# Designing a minibinder against an ArsR family regulator

The binder covers a largely hydrophobic surface, formed by a helix near the target's N-terminus and a stretch near its C-terminus, with charged residues around the rim. The target is an ArsR family transcriptional regulator from Bacillales. All structures and binding changes here are computed, not measured in the laboratory.

Target sequence: MDNDIKQAIGIFKALGEENRMKITKILVTENNLCCTEISRELESIAGSTLSHHLKILTECGILSTYKDGTYKYYQVDHELLKRFAPFVLE

Starting binder, 93 residues: LSEELREKMLQEGLRRLREYVRENGKKLAKKKGVHFEYDEERQREMERLFRILFKKFMEKVENDEDEDEEELPSNIPAFFFFMMDYVLRLVLQ

Predicted starting complex, target first:
């Protein structure tokens, strides 16, 4: 219970920024995107700002990452979203 | 934040929670296959959970040292929604 509340607060704080909510929704729809692909979907965000948002989303657990060649890919943790913010999946 | 402002924010959040439950409780319950009827005991439980979440959120935000995101006022409506939805779903389980 207390650990879940701490995790919920971190997730809510991460999703409370407009661009991070957009990034999360993009990755719910188009799983496994790299930075360039995410930036293209957003159309108006600086690369250094995007990297910062991706770091925050990864640190709270909403995103996980892996490398395929020279590119770093991001994907949402659907189980985590189902548990704490299911409205994002709906 | 002052204690007075924090209390005013909490009371606004609790007002929004009551409204959210009245507007969405039956719809979400129907989607989950459970019966929902407005009940002061359930409302008190949801308010108790909301107070816990609000307190933890305020502690987290005030203790954050290295964030370039929006300040507390710009996040409040979104955070209230996240908490209200989470609390309602927990009680409907």
């Amino acid at each position: 219970m207390d650990n879940d509340i701490k995790q919920a607060i971190g997730i809510f704080k991460a999703l409370g920024e407009e661009n991070r909510m957009k990034i999360t929704k993009i990755l719910v729809t188009e799983n496994n995107l790299c930075c360039t692909e995410i930036s293209r979907e957003l159309e108006s965000i600086a690369g250094s700002t995007l990297s910062h948002h991706l770091k925050i989303l990864t640190e709270c657990g909403i995103l996980s990452t892996y490398k395929d060649g020279t590119y770093k890919y991001y994907q949402v943790d659907h189980e985590l979203l189902k548990r704490f913010a299911p409205f994002v999946l709906e | 934040l002052s204690e007075e402002l924090r209390e005013k924010m909490l009371q606004e959040g609790l007002r929004r929670l009551r409204e959210y439950v009245r507007e969405n409780g039956k719809k979400l319950a129907k989607k989950k296959g459970v019966h929902f009827e407005y009940d002061e005991e359930r409302q008190r439980e949801m308010e108790r959970l909301f107070r816990i979440l609000f307190k933890k959120f305020m502690e987290k935000v005030e203790n954050d040292e290295d964030e370039d995101e929006e300040e507390l006022p710009s996040n409040i409506p979104a955070f209230f929604f996240f908490m209200m939805d989470y609390v309602l779903r927990l009680v409907l389980q």

At the outset, the binder's helix 2 lies against the target's Ile5 and Ile9, while its helix 3 covers Phe12, Phe84 and Phe87. Each trial makes one or two swaps in the best design so far, called the reference.

## Helix 2 and the hydrophobic patch

Trial 1 makes E3P and K56E: predicted binding improves over the reference. Binder position 3, in helix 1, has no lasting target contact either way. In helix 2, Lys56 pairs with the target's Asp2 and rests on Ile5 and Ile9, whereas Glu56 rests on Ile5 and Lys6. An acid may suit the neighborhood of Lys6, but neither swap is tested alone. Both carry forward.

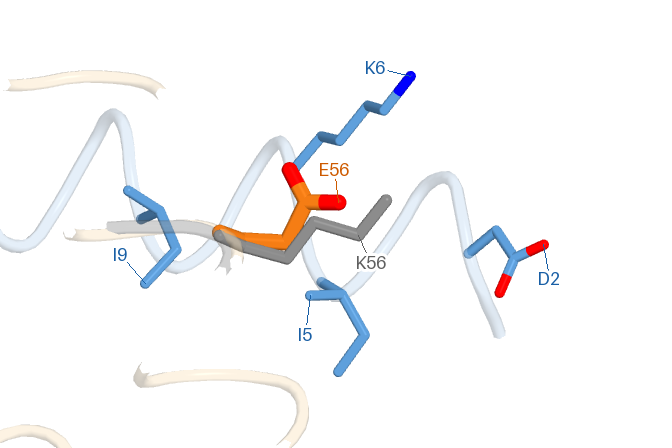
K56E beside target Asp2, Ile5, Lys6 and Ile9, with the old side chain gray, the new one orange and target residues blue. Only one of the repeated predictions is pictured each time, with dashes for its possible hydrogen bonds; the text follows the consensus of the predictions, so the two can differ.

Trial 2 combines E19R and F82Q, and the modelled interaction is essentially unaffected. Binder position 19, in helix 1, makes no stable contact before or after. In helix 3, Phe82 touches the target's Phe12, Leu15, Gly16, Met21 and Phe87. Gln82 retains Phe12 and Phe87 and hydrogen-bonds to the Phe12 backbone, which may offset the lost packing. The reference stands.

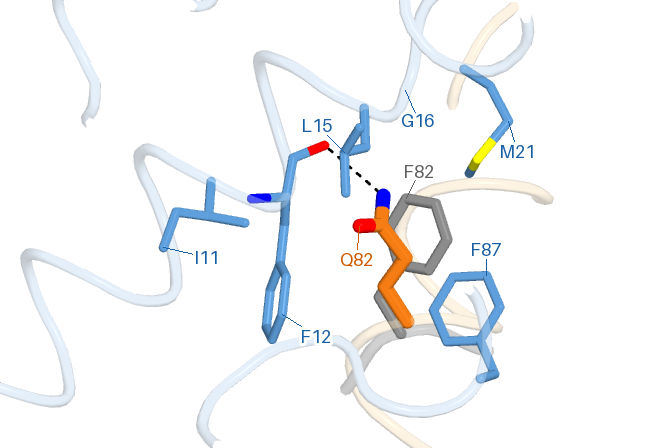
F82Q among target Phe12, Leu15, Gly16, Met21 and Phe87.

## Position 60 and the far end of helix 3

Trial 3, the K60M and Y86H mutant, looks like a large step backward in the prediction. Met60 in helix 2 preserves the lysine's contacts with target Ile9 and Lys13. Binder Tyr86 spans the target's Ala8, Phe12 and Phe84, and the smaller, more polar histidine loses Ala8. Poorer filling of this patch is a plausible cause, though the lost charge at 60 may also matter.

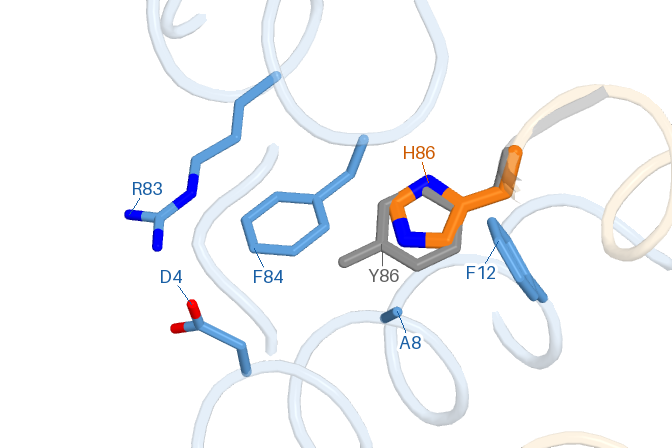
Y86H near target Ala8, Phe12 and Phe84.

Trial 4 makes R89K: predicted binding deteriorates sharply. Like the arginine, Lys89 rests on the target's Pro86 and forms a salt bridge with Glu90. Elsewhere, binder Phe57 loses target Ile9. These contacts hardly explain so large a drop, but they show that conserving charge does not guarantee an equivalent design.

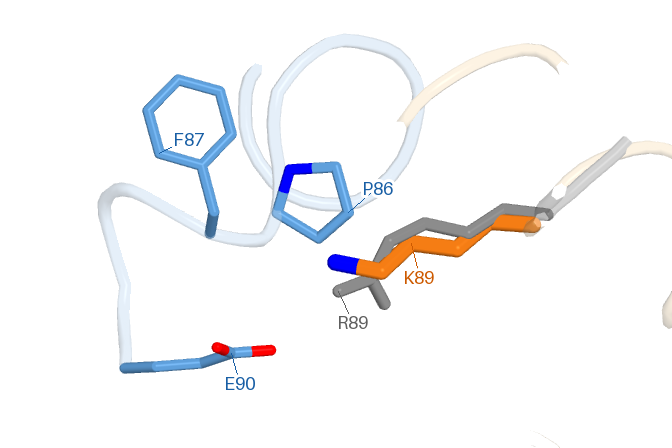
R89K beside target Pro86, Phe87 and Glu90.

In trial 5, with K60E and Y86G, the modelled interaction suffers severely. The binder cannot be placed with confidence, so there are no new contacts to read. Glycine removes the ring that covers target Ala8, Phe12 and Phe84 and tends to destabilize helices, while Glu60 reverses the charge over Ile9 and Lys13. Either could be responsible.

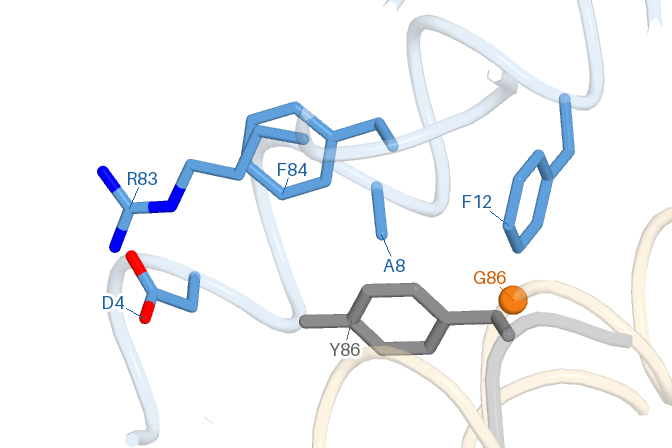
Y86G with target Ala8, Phe12 and Phe84.

## Helix 3 along the target's Phe12 and Gly16

Trial 6, the F79Y mutant, looks like an improvement in predicted binding. Both rings lie against the target's Phe12, Lys13 and Gly16, so the contacts do not reveal the reason. Tyrosine keeps the flat aromatic face, and its hydroxyl may suit a partly exposed site. Tyr79 joins the reference.

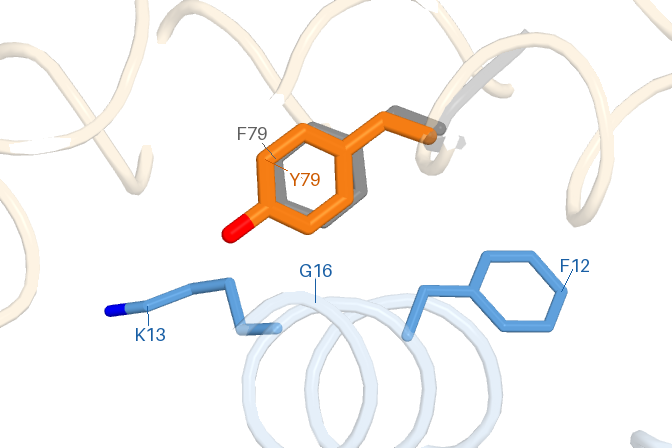
F79Y against target Phe12, Lys13 and Gly16.

Trial 7 makes Y79R: predicted binding falls below the reference. Arg79 hydrogen-bonds to the backbone of target Lys13, but gives up Phe12 and brings its positive charge close to Arg20. Binder Phe82 also loses target Gly16 and Phe87. Lost aromatic packing and charge repulsion probably outweigh the new bond.

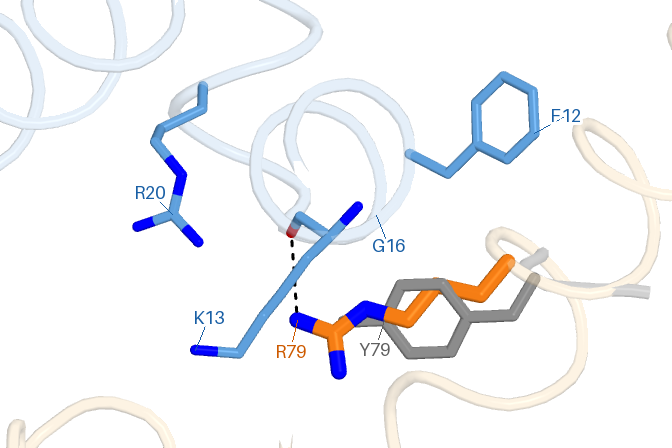
Y79R near target Phe12, Lys13, Gly16 and Arg20.

With K60V and Y86H in trial 8, the computed interaction suffers heavily, and no reliable binding arrangement emerges. Valine is short and a poor helix former, and histidine offers less hydrophobic surface than tyrosine. The recurrence of Y86H casts suspicion on it, but binder positions 60 and 86 have always changed together, so their effects remain entangled.

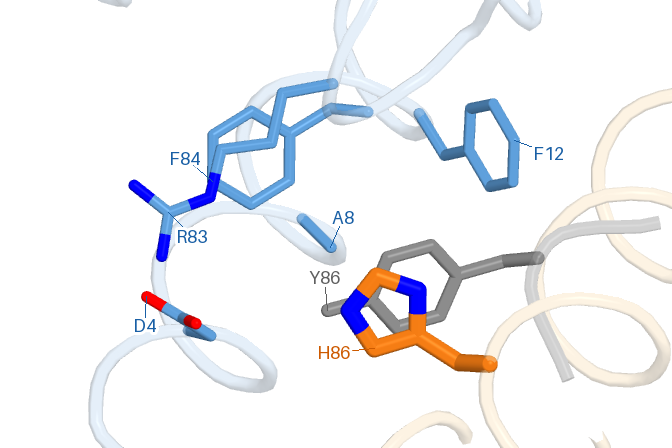
Y86H with target Ala8, Phe12 and Phe84.

Trial 9, the D68T and F82Q mutant, comes out about even in the prediction. In helix 3, Thr68 drops the aspartate's hydrogen bond to target His52. Gln82 again bonds to the Phe12 backbone and touches Phe12, Leu15 and Phe87, giving up Gly16 and Met21. The His52 bond appears dispensable, and neither swap is kept.

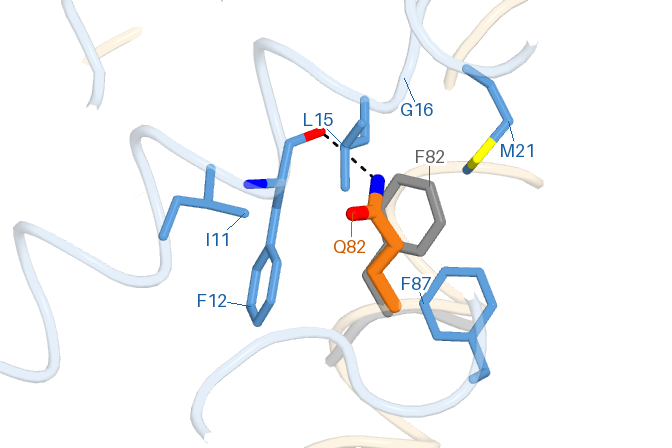
F82Q among target Phe12, Leu15, Gly16, Met21 and Phe87.

Trial 10 makes D68Y and F82Y: predicted binding holds roughly steady. Tyr68 also forgoes target His52. Tyr82 keeps the phenylalanine's contacts except Gly16 and adds a hydrogen bond to the backbone of target Leu15. This site seems to accept either a ring or a neutral amide. The reference is unchanged.

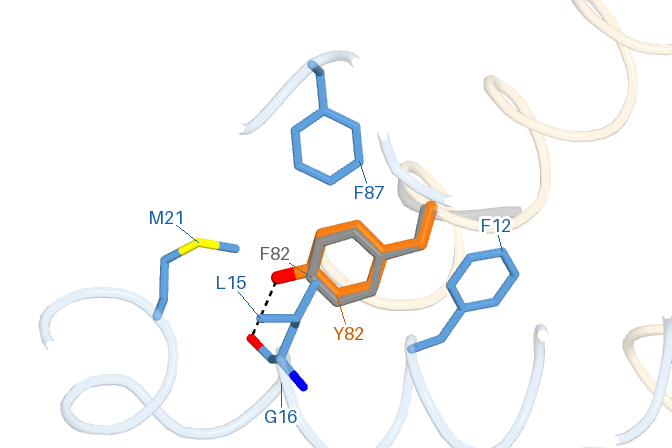
F82Y among target Phe12, Leu15, Gly16, Met21 and Phe87.

## The target's Phe87 and Ile5 patches

In trial 11, the modelled interaction of the F81L variant suffers greatly. Leu81 in helix 3 still touches the target's Phe87, as Phe81 does, so the contacts alone do not account for the loss. A broad aromatic face may fit against Phe87, or support the binder's own fold, better than a branched chain can.

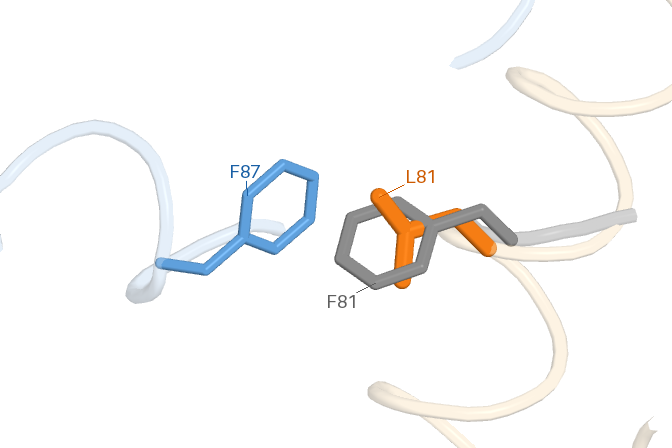
F81L against target Phe87.

Trial 12, the F81M and R89G mutant, looks like a major setback in the prediction. Met81 no longer holds target Phe87, and Gly89 abandons both Pro86 and the salt bridge to Glu90. The binder thus loses much of its hold on the target's C-terminal stretch. The damage cannot be apportioned, but it agrees with the single swaps at both positions.

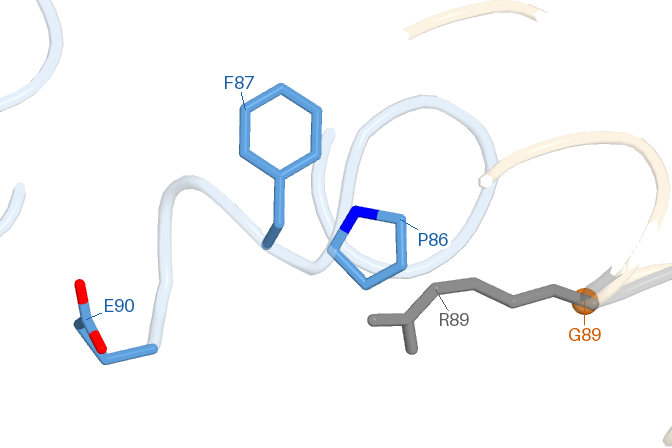
R89G beside target Pro86, Phe87 and Glu90.

Trial 13 makes E56I: predicted binding deteriorates. In the reference, Glu56 touches target Ile5, and isoleucine reaches Ile9 as well, so added hydrophobic contact is not enough. Glutamate may better suit this position because of its charge, or because it favors a helix more than isoleucine does.

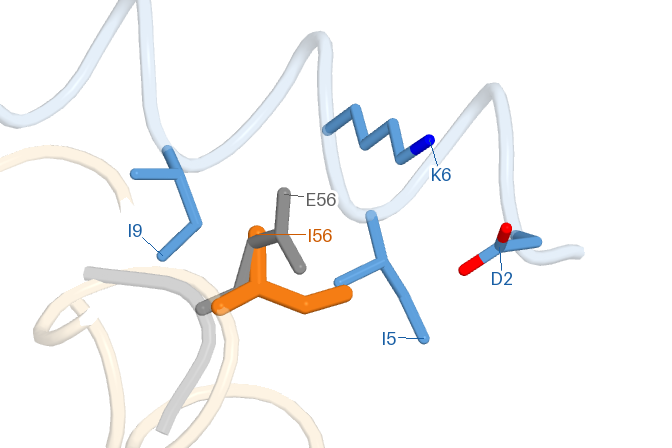
E56I near target Asp2, Ile5, Lys6 and Ile9.

Trial 14 pairs M83W with D85L, and the computed interaction suffers badly, leaving the binder's placement uncertain. In the reference, Met83 of helix 3 rests on target Phe12, while Asp85 only grazes Pro86 and Phe87. A bulky tryptophan could crowd the space around Phe12, although Leu85 cannot be ruled out as a cause.

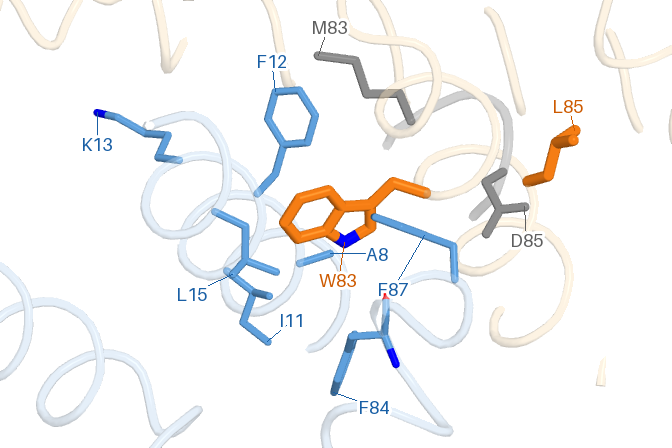
M83W and D85L near target Ala8, Phe12, Phe84 and Phe87.

## Around the target's Ile9, Phe12 and Lys13

Trial 15, the L53G and D68P mutant, looks far weaker in the prediction. Leu53 in helix 2 lies on target Ile5 and Ile9, which glycine scarcely reaches, and Pro68 loses the bond to His52. Binder Glu56 also leaves Ile5. Since other swaps at 68 are tolerated, the missing leucine is a likely cause, but proline could itself distort helix 3.

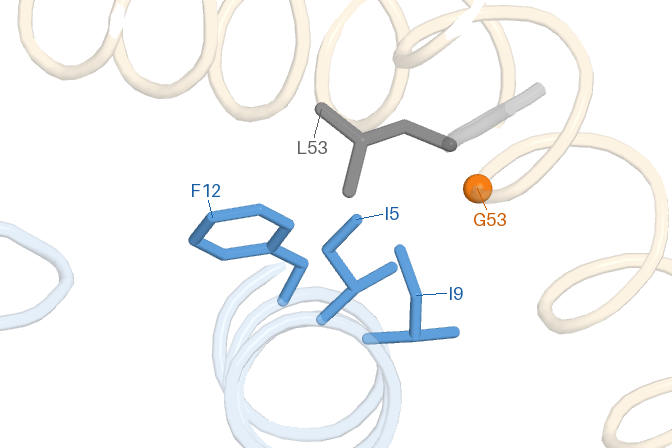
L53G beside target Ile5, Ile9 and Phe12.

Trial 16 makes F57L and F82Q: predicted binding improves over the reference. In helix 2, Leu57 keeps the phenylalanine's contacts with target Ile9 and Lys13 and adds Phe12. Gln82 bonds to the Phe12 backbone and packs as in trial 9. Helix 2 appears to resettle, releasing target Ile5 as binder Leu53 reaches Phe12, Lys60 reaches Gly10 and Val61 reaches Lys13. The earlier neutral results with F82Q hint that Leu57 matters, though it is not isolated. Both swaps carry forward.

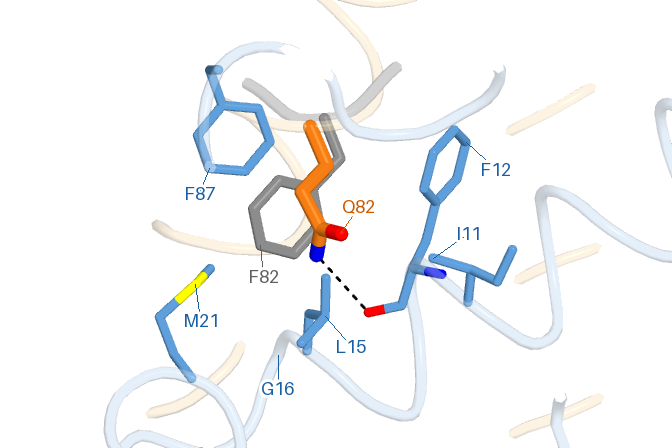
F82Q among target Phe12, Leu15, Gly16, Met21 and Phe87.

With L57I and E67P in trial 17, the modelled interaction suffers. Ile57 retains only target Ile9, losing Phe12 and Lys13, perhaps because it branches closer to the backbone. Pro67 in helix 3 removes the glutamate's hydrogen bond to target His52, and Lys13 trades its salt bridge with binder Asp68 for one with Glu71. Either swap may contribute.

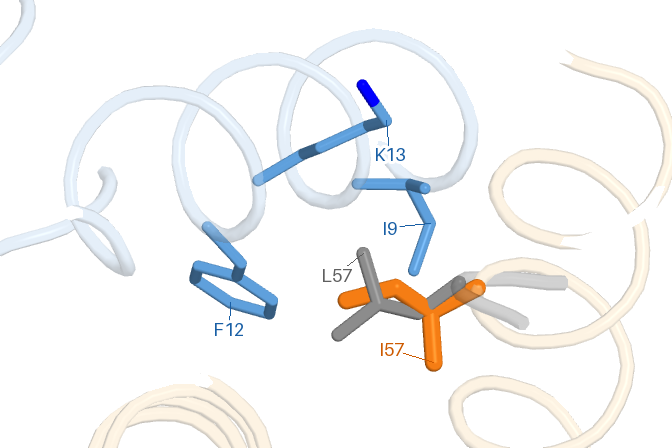
L57I against target Ile9, Phe12 and Lys13.

Trial 18, the Q82E mutant, looks like a large step backward in predicted binding. Glu82 still touches target Phe12, Leu15 and Phe87, but cannot donate the hydrogen bond to the Phe12 backbone. Binder Leu57 also loses Phe12. Because phenylalanine serves at 82 without that bond, the likelier problem is a negative charge placed among hydrophobic side chains.

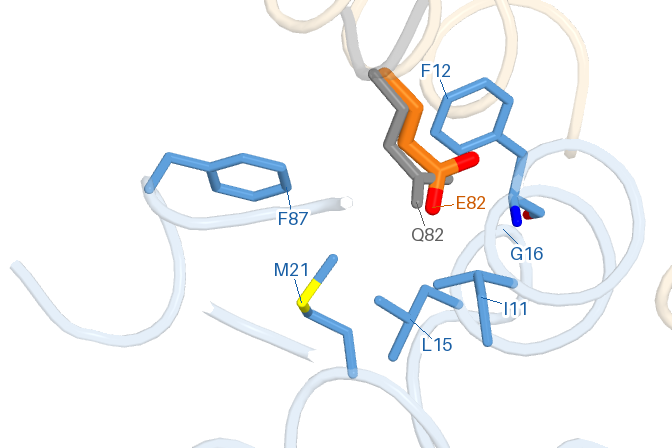
Q82E among target Phe12, Leu15 and Phe87.

## What this target wants

The best design comes from trial 16 and carries E3P, K56E, F57L, F79Y and F82Q. Its predicted binding is far better than the starting binder's, and its interface is modelled with confidence.

Final binder: LSPELREKMLQEGLRRLREYVRENGKKLAKKKGVHFEYDEERQREMERLFRILFKELMEKVENDEDEDEEELPSNIPAYFFQMMDYVLRLVLQ

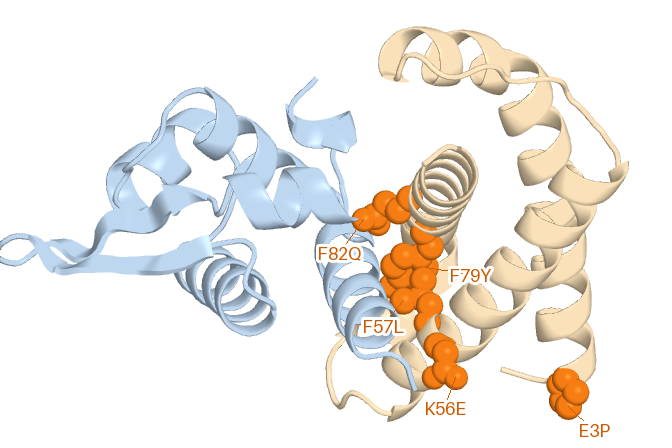
The final complex, with the target pale blue, the binder pale orange and side chains that differ from the start as orange spheres.

The predictions favor close packing around the target's Ile9 and Phe12, supplied by binder Leu53, Leu57, Tyr79, Met83 and Tyr86. Single swaps support tyrosine at 79, phenylalanine at 81 against target Phe87, and arginine at 89 beside Pro86 and Glu90. Support for positions 53, 57, 60, 83 and 86 comes only from paired swaps. Binder position 82 accepts glutamine, phenylalanine or tyrosine, all uncharged. At the rim, the models favor glutamate over isoleucine at 56 and place binder Asp64, Asp66 and Asp68 around target Lys13.

The predictions argue against an acid at binder position 82, arginine at 79 near target Arg20, and glycine in place of helical side chains that touch the target. They also disfavor the seemingly mild F81L and R89K, suggesting that this surface needs the right shape as well as the right polarity and charge.